Client: A tyrosine on a strand near the end of my target sits right among the binder's side chains. The target is an Lrp/AsnC family transcriptional regulator from Thermoprotei: MEAVLLINCIPGKEDEISQKLRTLPWVKVVYLVYGTYDIVVVIDVPTRDDLRTLVTKHIRGINGILSTTTLLVYERYEGLSV

My starting design is an 89-residue minibinder: QSRRRVVLLPTPAGNGESLLVLIDRRGRILAMYAVEEGGELVRPSEEIERLRRALYAAAGSAEAIVDVLRRYLPPEEVERHRRALRRLQ

Backbone model:
Amino acid sequence: MEAVLLINCIPGKEDEISQKLRTLPWVKVVYLVYGTYDIVVVIDVPTRDDLRTLVTKHIRGINGILSTTTLLVYERYEGLSV
Amino acid sequence: QSRRRVVLLPTPAGNGESLLVLIDRRGRILAMYAVEEGGELVRPSEEIERLRRALYAAAGSAEAIVDVLRRYLPPEEVERHRRALRRLQ
């Protein structure tokens, strides 16, 4: 199952946090973003229980994360290949 | 790619549904995700599909993308996304 985490963090910690996130299992990609959120994490995980464990035991424990929002993906669209 | 700064454009449809759009420095669309909190939706709404198609047509131009957003989103949300797109340039 695929999910997206929207993360806010302490200003200036984005690079450090993104590096830690990339070491975790089932994390496909980590984006640094502008706007309402600081980091977007795309996750592909076997089960909802595995997703809950990853978020609650591993991601939220990373120093500097202020909040996480988990959204479930029901459709993915590829970018334009130009 | 994994360390690039891109824009995230959440577009709520009033039912918890959002279209997340990842755009690079050149205004190219890298990916779009139809997402929601409850996991109850099985396909995108007509509004999300219309927005997705319009964004694909505007790809490559930050100004064109902002013009699309003005047609589908409240002004305060458009300004938020406009600011994010300006920070890529």

Consultant: That is target Y74. The binder's third strand pairs with the stretch from L72 to L80, while its N-terminal end lies along target Y31 to Y34. All structures and binding outcomes here are computed, and none has been measured.

Client: Call the best design so far the parent. How does the A31P variant bind by comparison?

Consultant: More weakly, the prediction says. Alanine in the third strand only grazes target Y77 and G79. Proline packs against Y77 and pairs with its backbone, but the pose shifts and binder E17 loses Y74. Proline's rigid ring may fit this strand poorly.

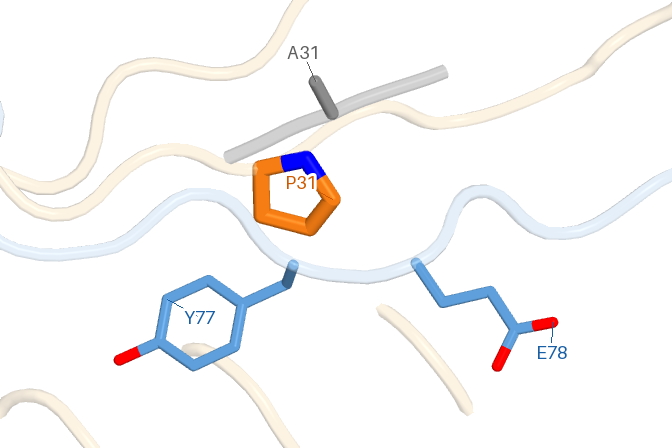
A31P near target Y77 and E78, with the old binder laid onto the new pose, the old side chain gray, the new one orange and target residues blue. The close-ups each come from a single predicted structure, whose polar contacts are dashed; a bond that most other predictions lack is treated as absent in the text.

Client: How does I23V/E36V/G38E/I48L alter recognition?

Consultant: Predicted recognition improves, making this the parent. V36 keeps glutamate's backbone bond to target L72 and its packing on Y74, plausibly offering the ring a better, nonpolar neighbor. L48 begins to brush Y74 and Y77, while positions 23 and 38 make no lasting contact. No single change can take the credit.

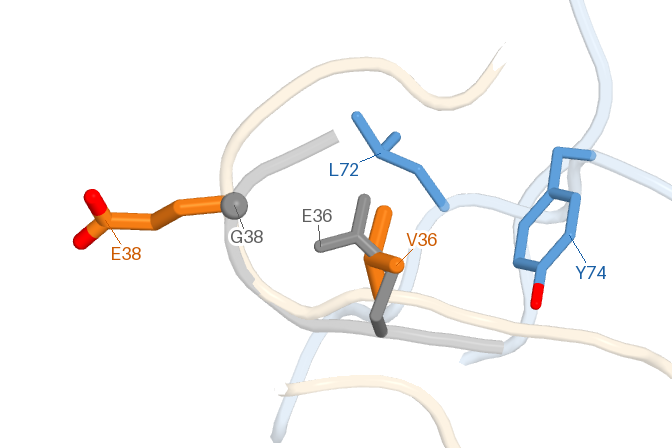
E36V and G38E, with target L72 and Y74.

Client: Is R4E/L41E/Y56E enhancing, neutral or detrimental?

Consultant: Roughly neutral in the model, so the parent stays. Binder position 4 gives up a salt bridge to target E14, position 41 leaves Y74, and E56 just reaches L80. Those lost contacts may be dispensable, or offset by binder V42 settling against Y74.

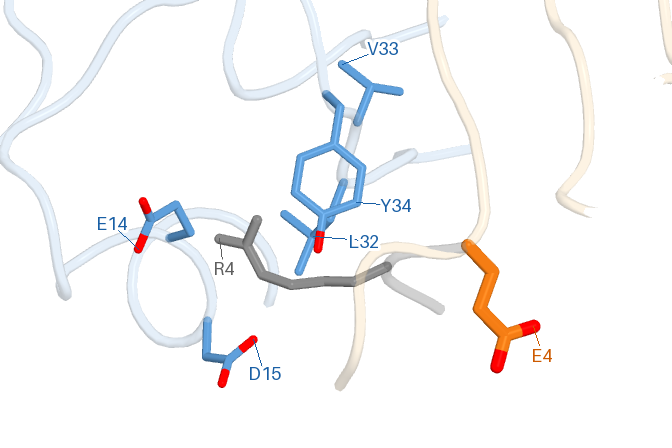
R4E, with target E14, D15 and L32 to Y34.

Client: Is L22M/A34G/Y56H a stronger or weaker binder?

Consultant: Weaker, as predicted. Glycine keeps the backbone bonds to target Y74 and E75 but lacks the methyl that packs against them. M22 reaches beyond target Y31 to V40, while binder L8 loses V33 and V40. Position 56 has no stable contact either way. The missing methyl and the disturbed packing are both suspects.

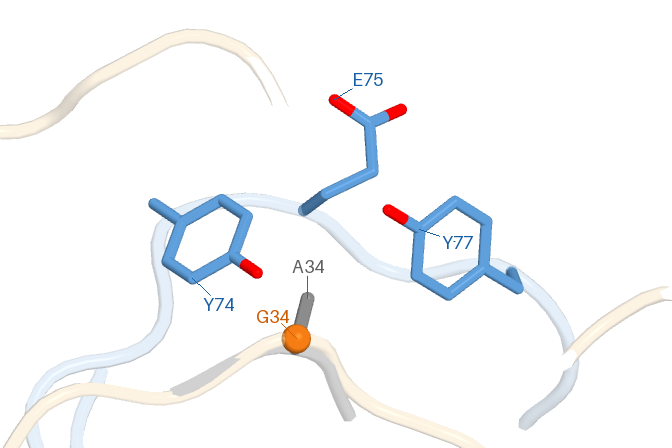
A34G, with target Y74, E75 and Y77.

Client: True or false: E17D/L22F/E37I/R43D changes binding very little.

Consultant: False; predicted binding deteriorates sharply. D17, I37 and D43 contact much the same target residues as their predecessors. F22, like methionine, extends to target V40, and again binder V6 loses Y31 and L8 loses V33. V6 also loses its backbone bond to target Y34. A longer residue at 22 may crowd the first strand, though neither variant isolates it.

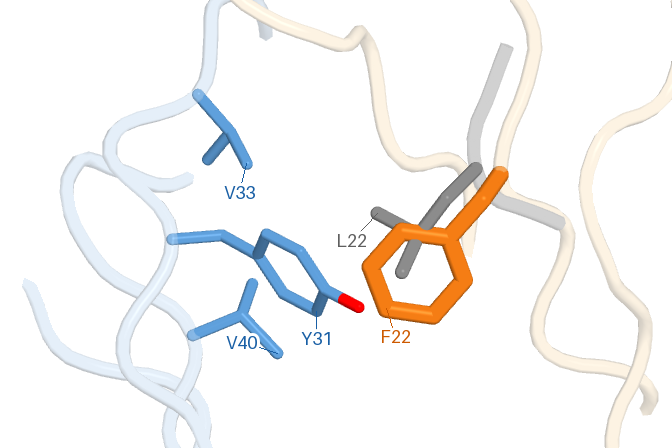
L22F, with target Y31, V33 and V40.

Client: What does V6L/E17Q/V42P do to the interaction?

Consultant: The computed interaction is enhanced, and this becomes the parent. P42 lays its ring against target Y74, where valine had no lasting contact. Q17 preserves the hydrogen bond to Y74 without a charge. Binder L6 keeps target Y31 and the Y34 backbone bond but releases V33. Binder L48 now packs against Y77, and G39 bonds to target R48. Fuller cover of the tyrosines could explain the gain.

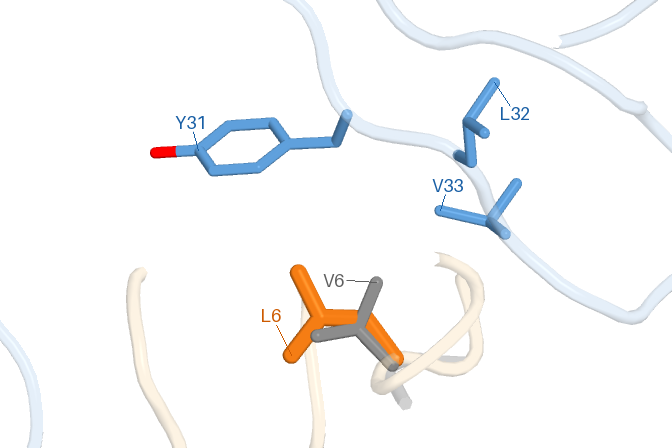
V6L, with target Y31, L32 and V33.

Client: Describe how I29M/A31Q/G39A binds against that parent.

Consultant: It is expected to bind far more weakly. Q31 gains a hydrogen bond to target E78, but M29 loses isoleucine's backbone bond to L80, and A39 loses glycine's to R48. Packing on target Y74, Y77 and V42 also thins. Both replacements of A31 occur in weaker variants, so that spot may favor a small, ordinary strand residue.

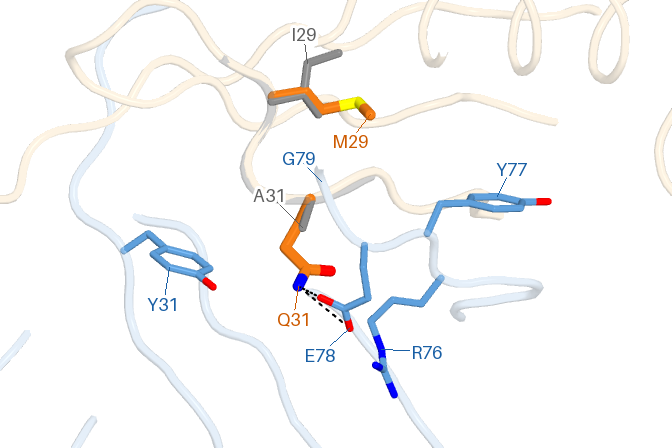
A31Q and I29M, with target Y31 and R76 to G79.

Client: How is recognition affected by P42K alone?

Consultant: It worsens in the prediction. Proline rests against target Y74, whereas lysine hardly reaches it, and binder L48 slips off Y77. This isolates the value of proline over lysine, probably a compact nonpolar ring that also stiffens the loop.

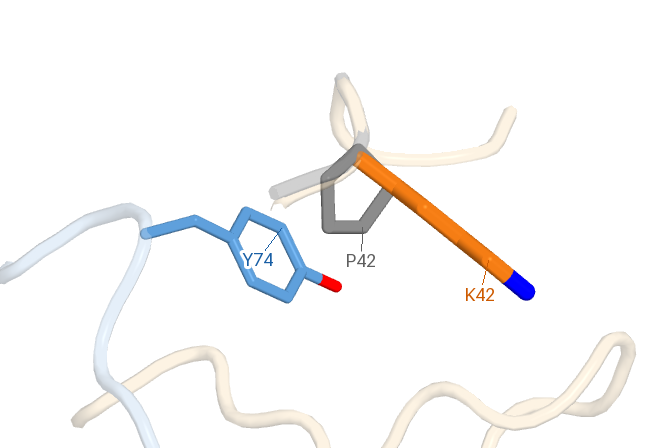
P42K, with target Y74.

Client: How would you classify R4V/R5H/R80S?

Consultant: Detrimental to predicted affinity. R4 packs against target L32, while V4 moves to Y31 and bonds to the backbone of L32 and Y34. Binder L6 loses its own hold on Y31 and Y34, which suggests the strand pairing has slipped. Position 5 makes only glancing contact before and after, and position 80 nothing lasting.

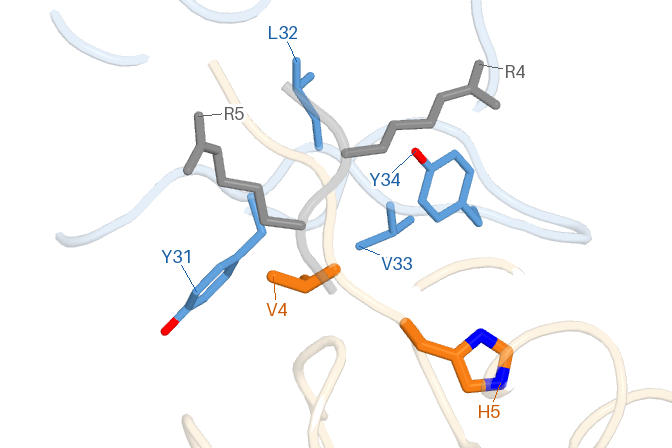
R4V and R5H, with target Y31 to Y34 and the old binder laid onto the new pose.

Client: Stronger or weaker with L8F/A34S/L48D?

Consultant: Weaker, by the model. Binder L8 packs against target L6, V33 and V40. Phenylalanine keeps L6 and reaches Y37, but loses both valines and the backbone bond to target Y34. S34 adds a hydrogen bond to Y77 yet stops packing against E75, and D48 leaves Y77. Extra bulk and polarity seem ill suited to these snug, nonpolar contacts.

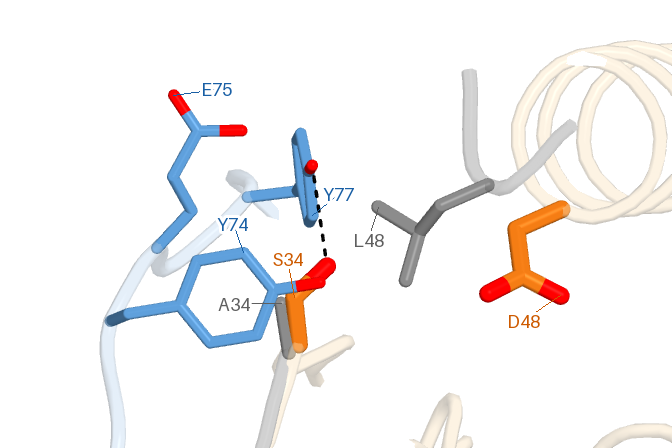
A34S and L48D, with target Y74, E75 and Y77.

Client: True or false: E49D makes little difference.

Consultant: True, as modelled, and the parent stays. Either acid in this helix only skims target Y77. Binder L48 loses its packing on Y77 here too, so that loss alone is unlikely to explain the P42K result.

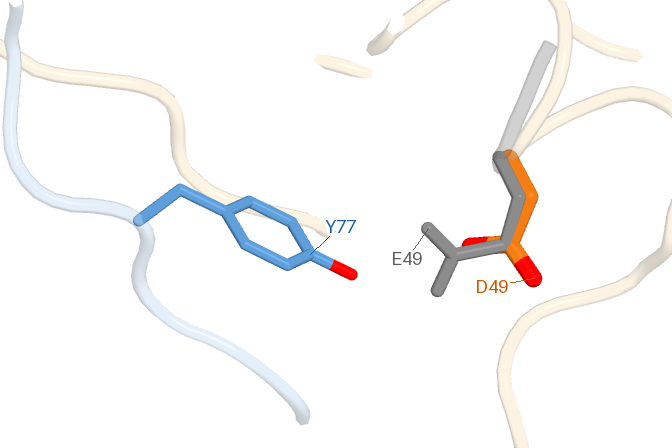
E49D, with target Y77.

Client: How does E38A/P44F/R52E alter the interaction?

Consultant: The predicted interaction is greatly diminished. Binder P44 packs against target Y74 and E75, but phenylalanine finds no stable contact. E52 still lies against Y77, and position 38 stays marginal. Binder Q17 also loses packing on Y74, and G39 its bond to R48. Removing proline may unsettle the loop, although the charge reversal at 52 could contribute.

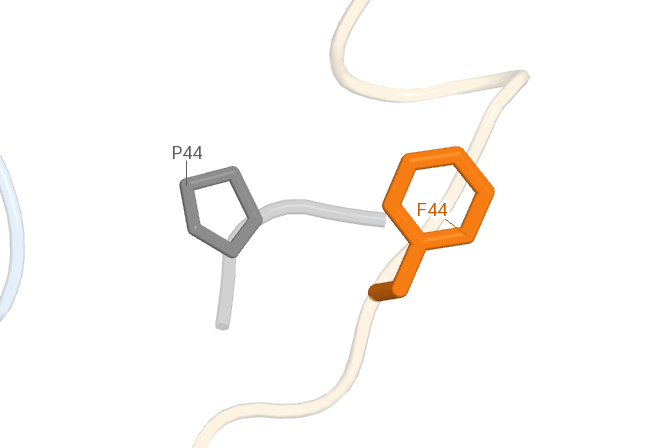
P44F, with the old binder laid onto the new pose and no target residue near enough to draw.

Client: How does the V7A variant compare?

Consultant: It is predicted to bind more tightly and becomes the parent. Valine in the first strand packs against target Y34, which alanine only grazes. Binder L8 trades target L6 for Y37, and I29 loses its backbone bond to L80. The contacts don't explain the gain; perhaps a smaller side chain lets the strand settle.

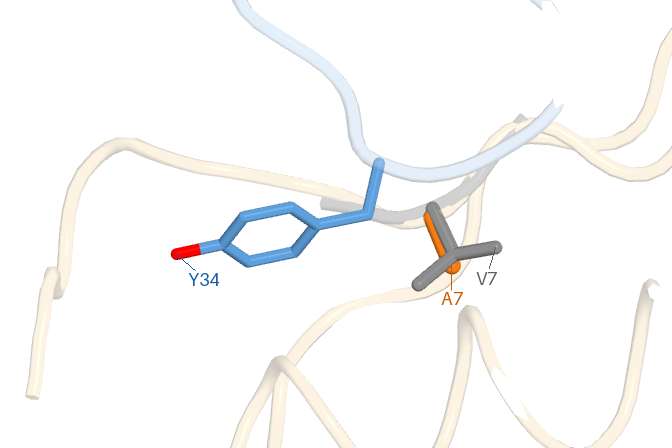
V7A, with target Y34.

Client: What happens to recognition with A13L/L30T/Y56E?

Consultant: Modelled recognition improves, so these changes carry forward. L13 edges up to target Y74, and binder L48 now packs against it. T30 keeps the backbone bond to G79 but drops leucine's contact with Y31. E56 still rests against L80, without tyrosine's bond to the E78 backbone. With several contacts lost, the cause is unclear, and Y56E also appeared in a neutral variant.

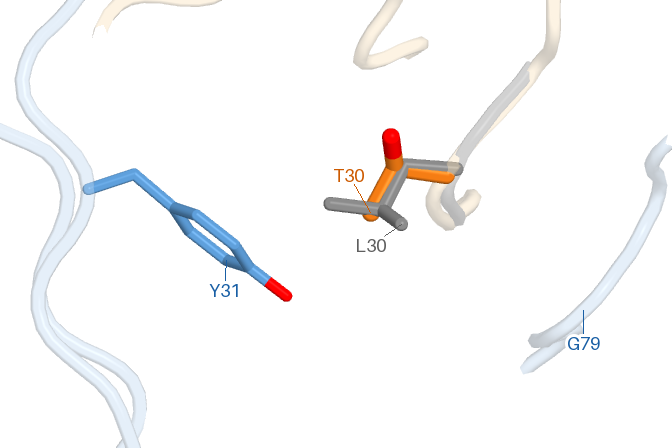
L30T, with target Y31 and G79.

Client: Enhancing, neutral or detrimental for Y33E/E37Q/R87T?

Consultant: Detrimental, the prediction says. Binder Y33 spans target V4, V42, V73 and R76 and hydrogen-bonds to E78. Glutamate forms a salt bridge with R76, but abandons the valines and sits near the like charge of E2. Q37 loosens from L71, while T87 retains target Y34. Uncovering the valine patch is the likeliest cost.

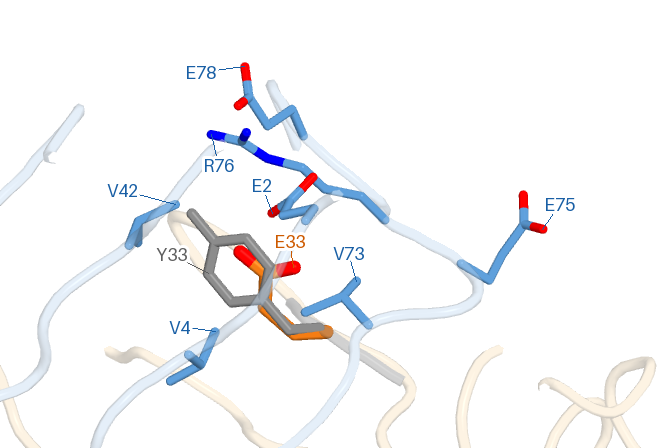
Y33E, with target E2, V4, V42, V73, R76 and E78.

Client: Is A34Y stronger or weaker than the parent?

Consultant: Weaker, as computed. The binder's new tyrosine keeps the backbone bonds and packing on target Y74 but loses packing on E75. Binder Q17 leaves Y74, and G39 loses R48. Glycine and serine lose the E75 packing too, suggesting that a methyl fits this spot best.

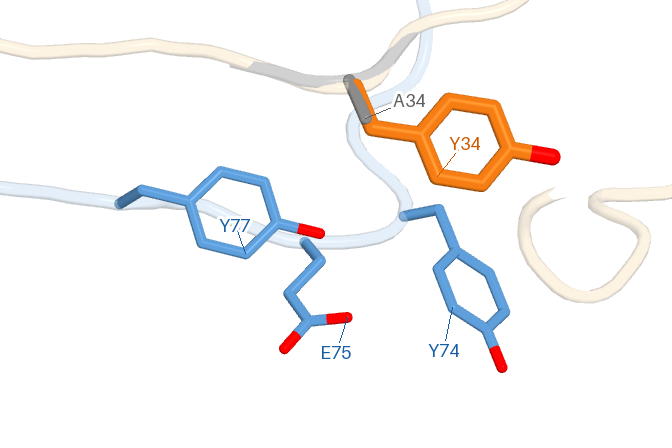
A34Y, with target Y74, E75 and Y77.

Client: Which design comes out best overall?

Consultant: The one combining V6L/V7A/A13L/E17Q/I23V/L30T/E36V/G38E/V42P/I48L/Y56E. It is predicted to bind far better than the start, with a confidently modelled interface: QSRRRLALLPTPLGNGQSLLVLVDRRGRITAMYAVVEEGELPRPSEELERLRRALEAAAGSAEAIVDVLRRYLPPEEVERHRRALRRLQ

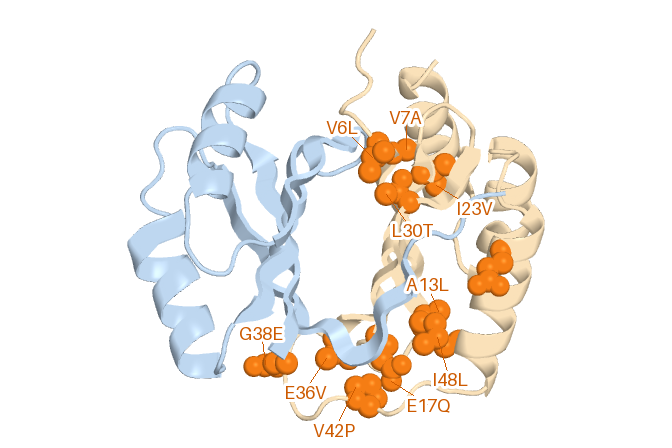
The final complex, with the target pale blue, the binder pale orange and side chains that differ from the start as orange spheres.

Client: So what does this target want from a binder?

Consultant: The predictions favor backbone pairing along both of its stretches: binder positions 6 and 8 with target L32 and Y34, and positions 29, 30, 32, 34 and 36 with L72 to L80.

Around target Y74, they favor compact nonpolar residues, namely binder A34, V36, P42, P44 and L48, with Q17 supplying a hydrogen bond. Binder M32 and R52 cover target Y77, and an aromatic at 33 covers the valine patch. Leucines at 6, 8 and 22 suit the surface around target Y31, V33 and V40, with alanine preferred to valine at 7.

They disfavor proline at 31, lysine at 42 and tyrosine at 34. Less certainly, because these came with other changes, they argue against enlarging 8, 22 or 44, replacing I29 or G39, and putting acids at 33 or 48. In these models, a new hydrogen bond or salt bridge seldom makes up for lost packing and strand pairing.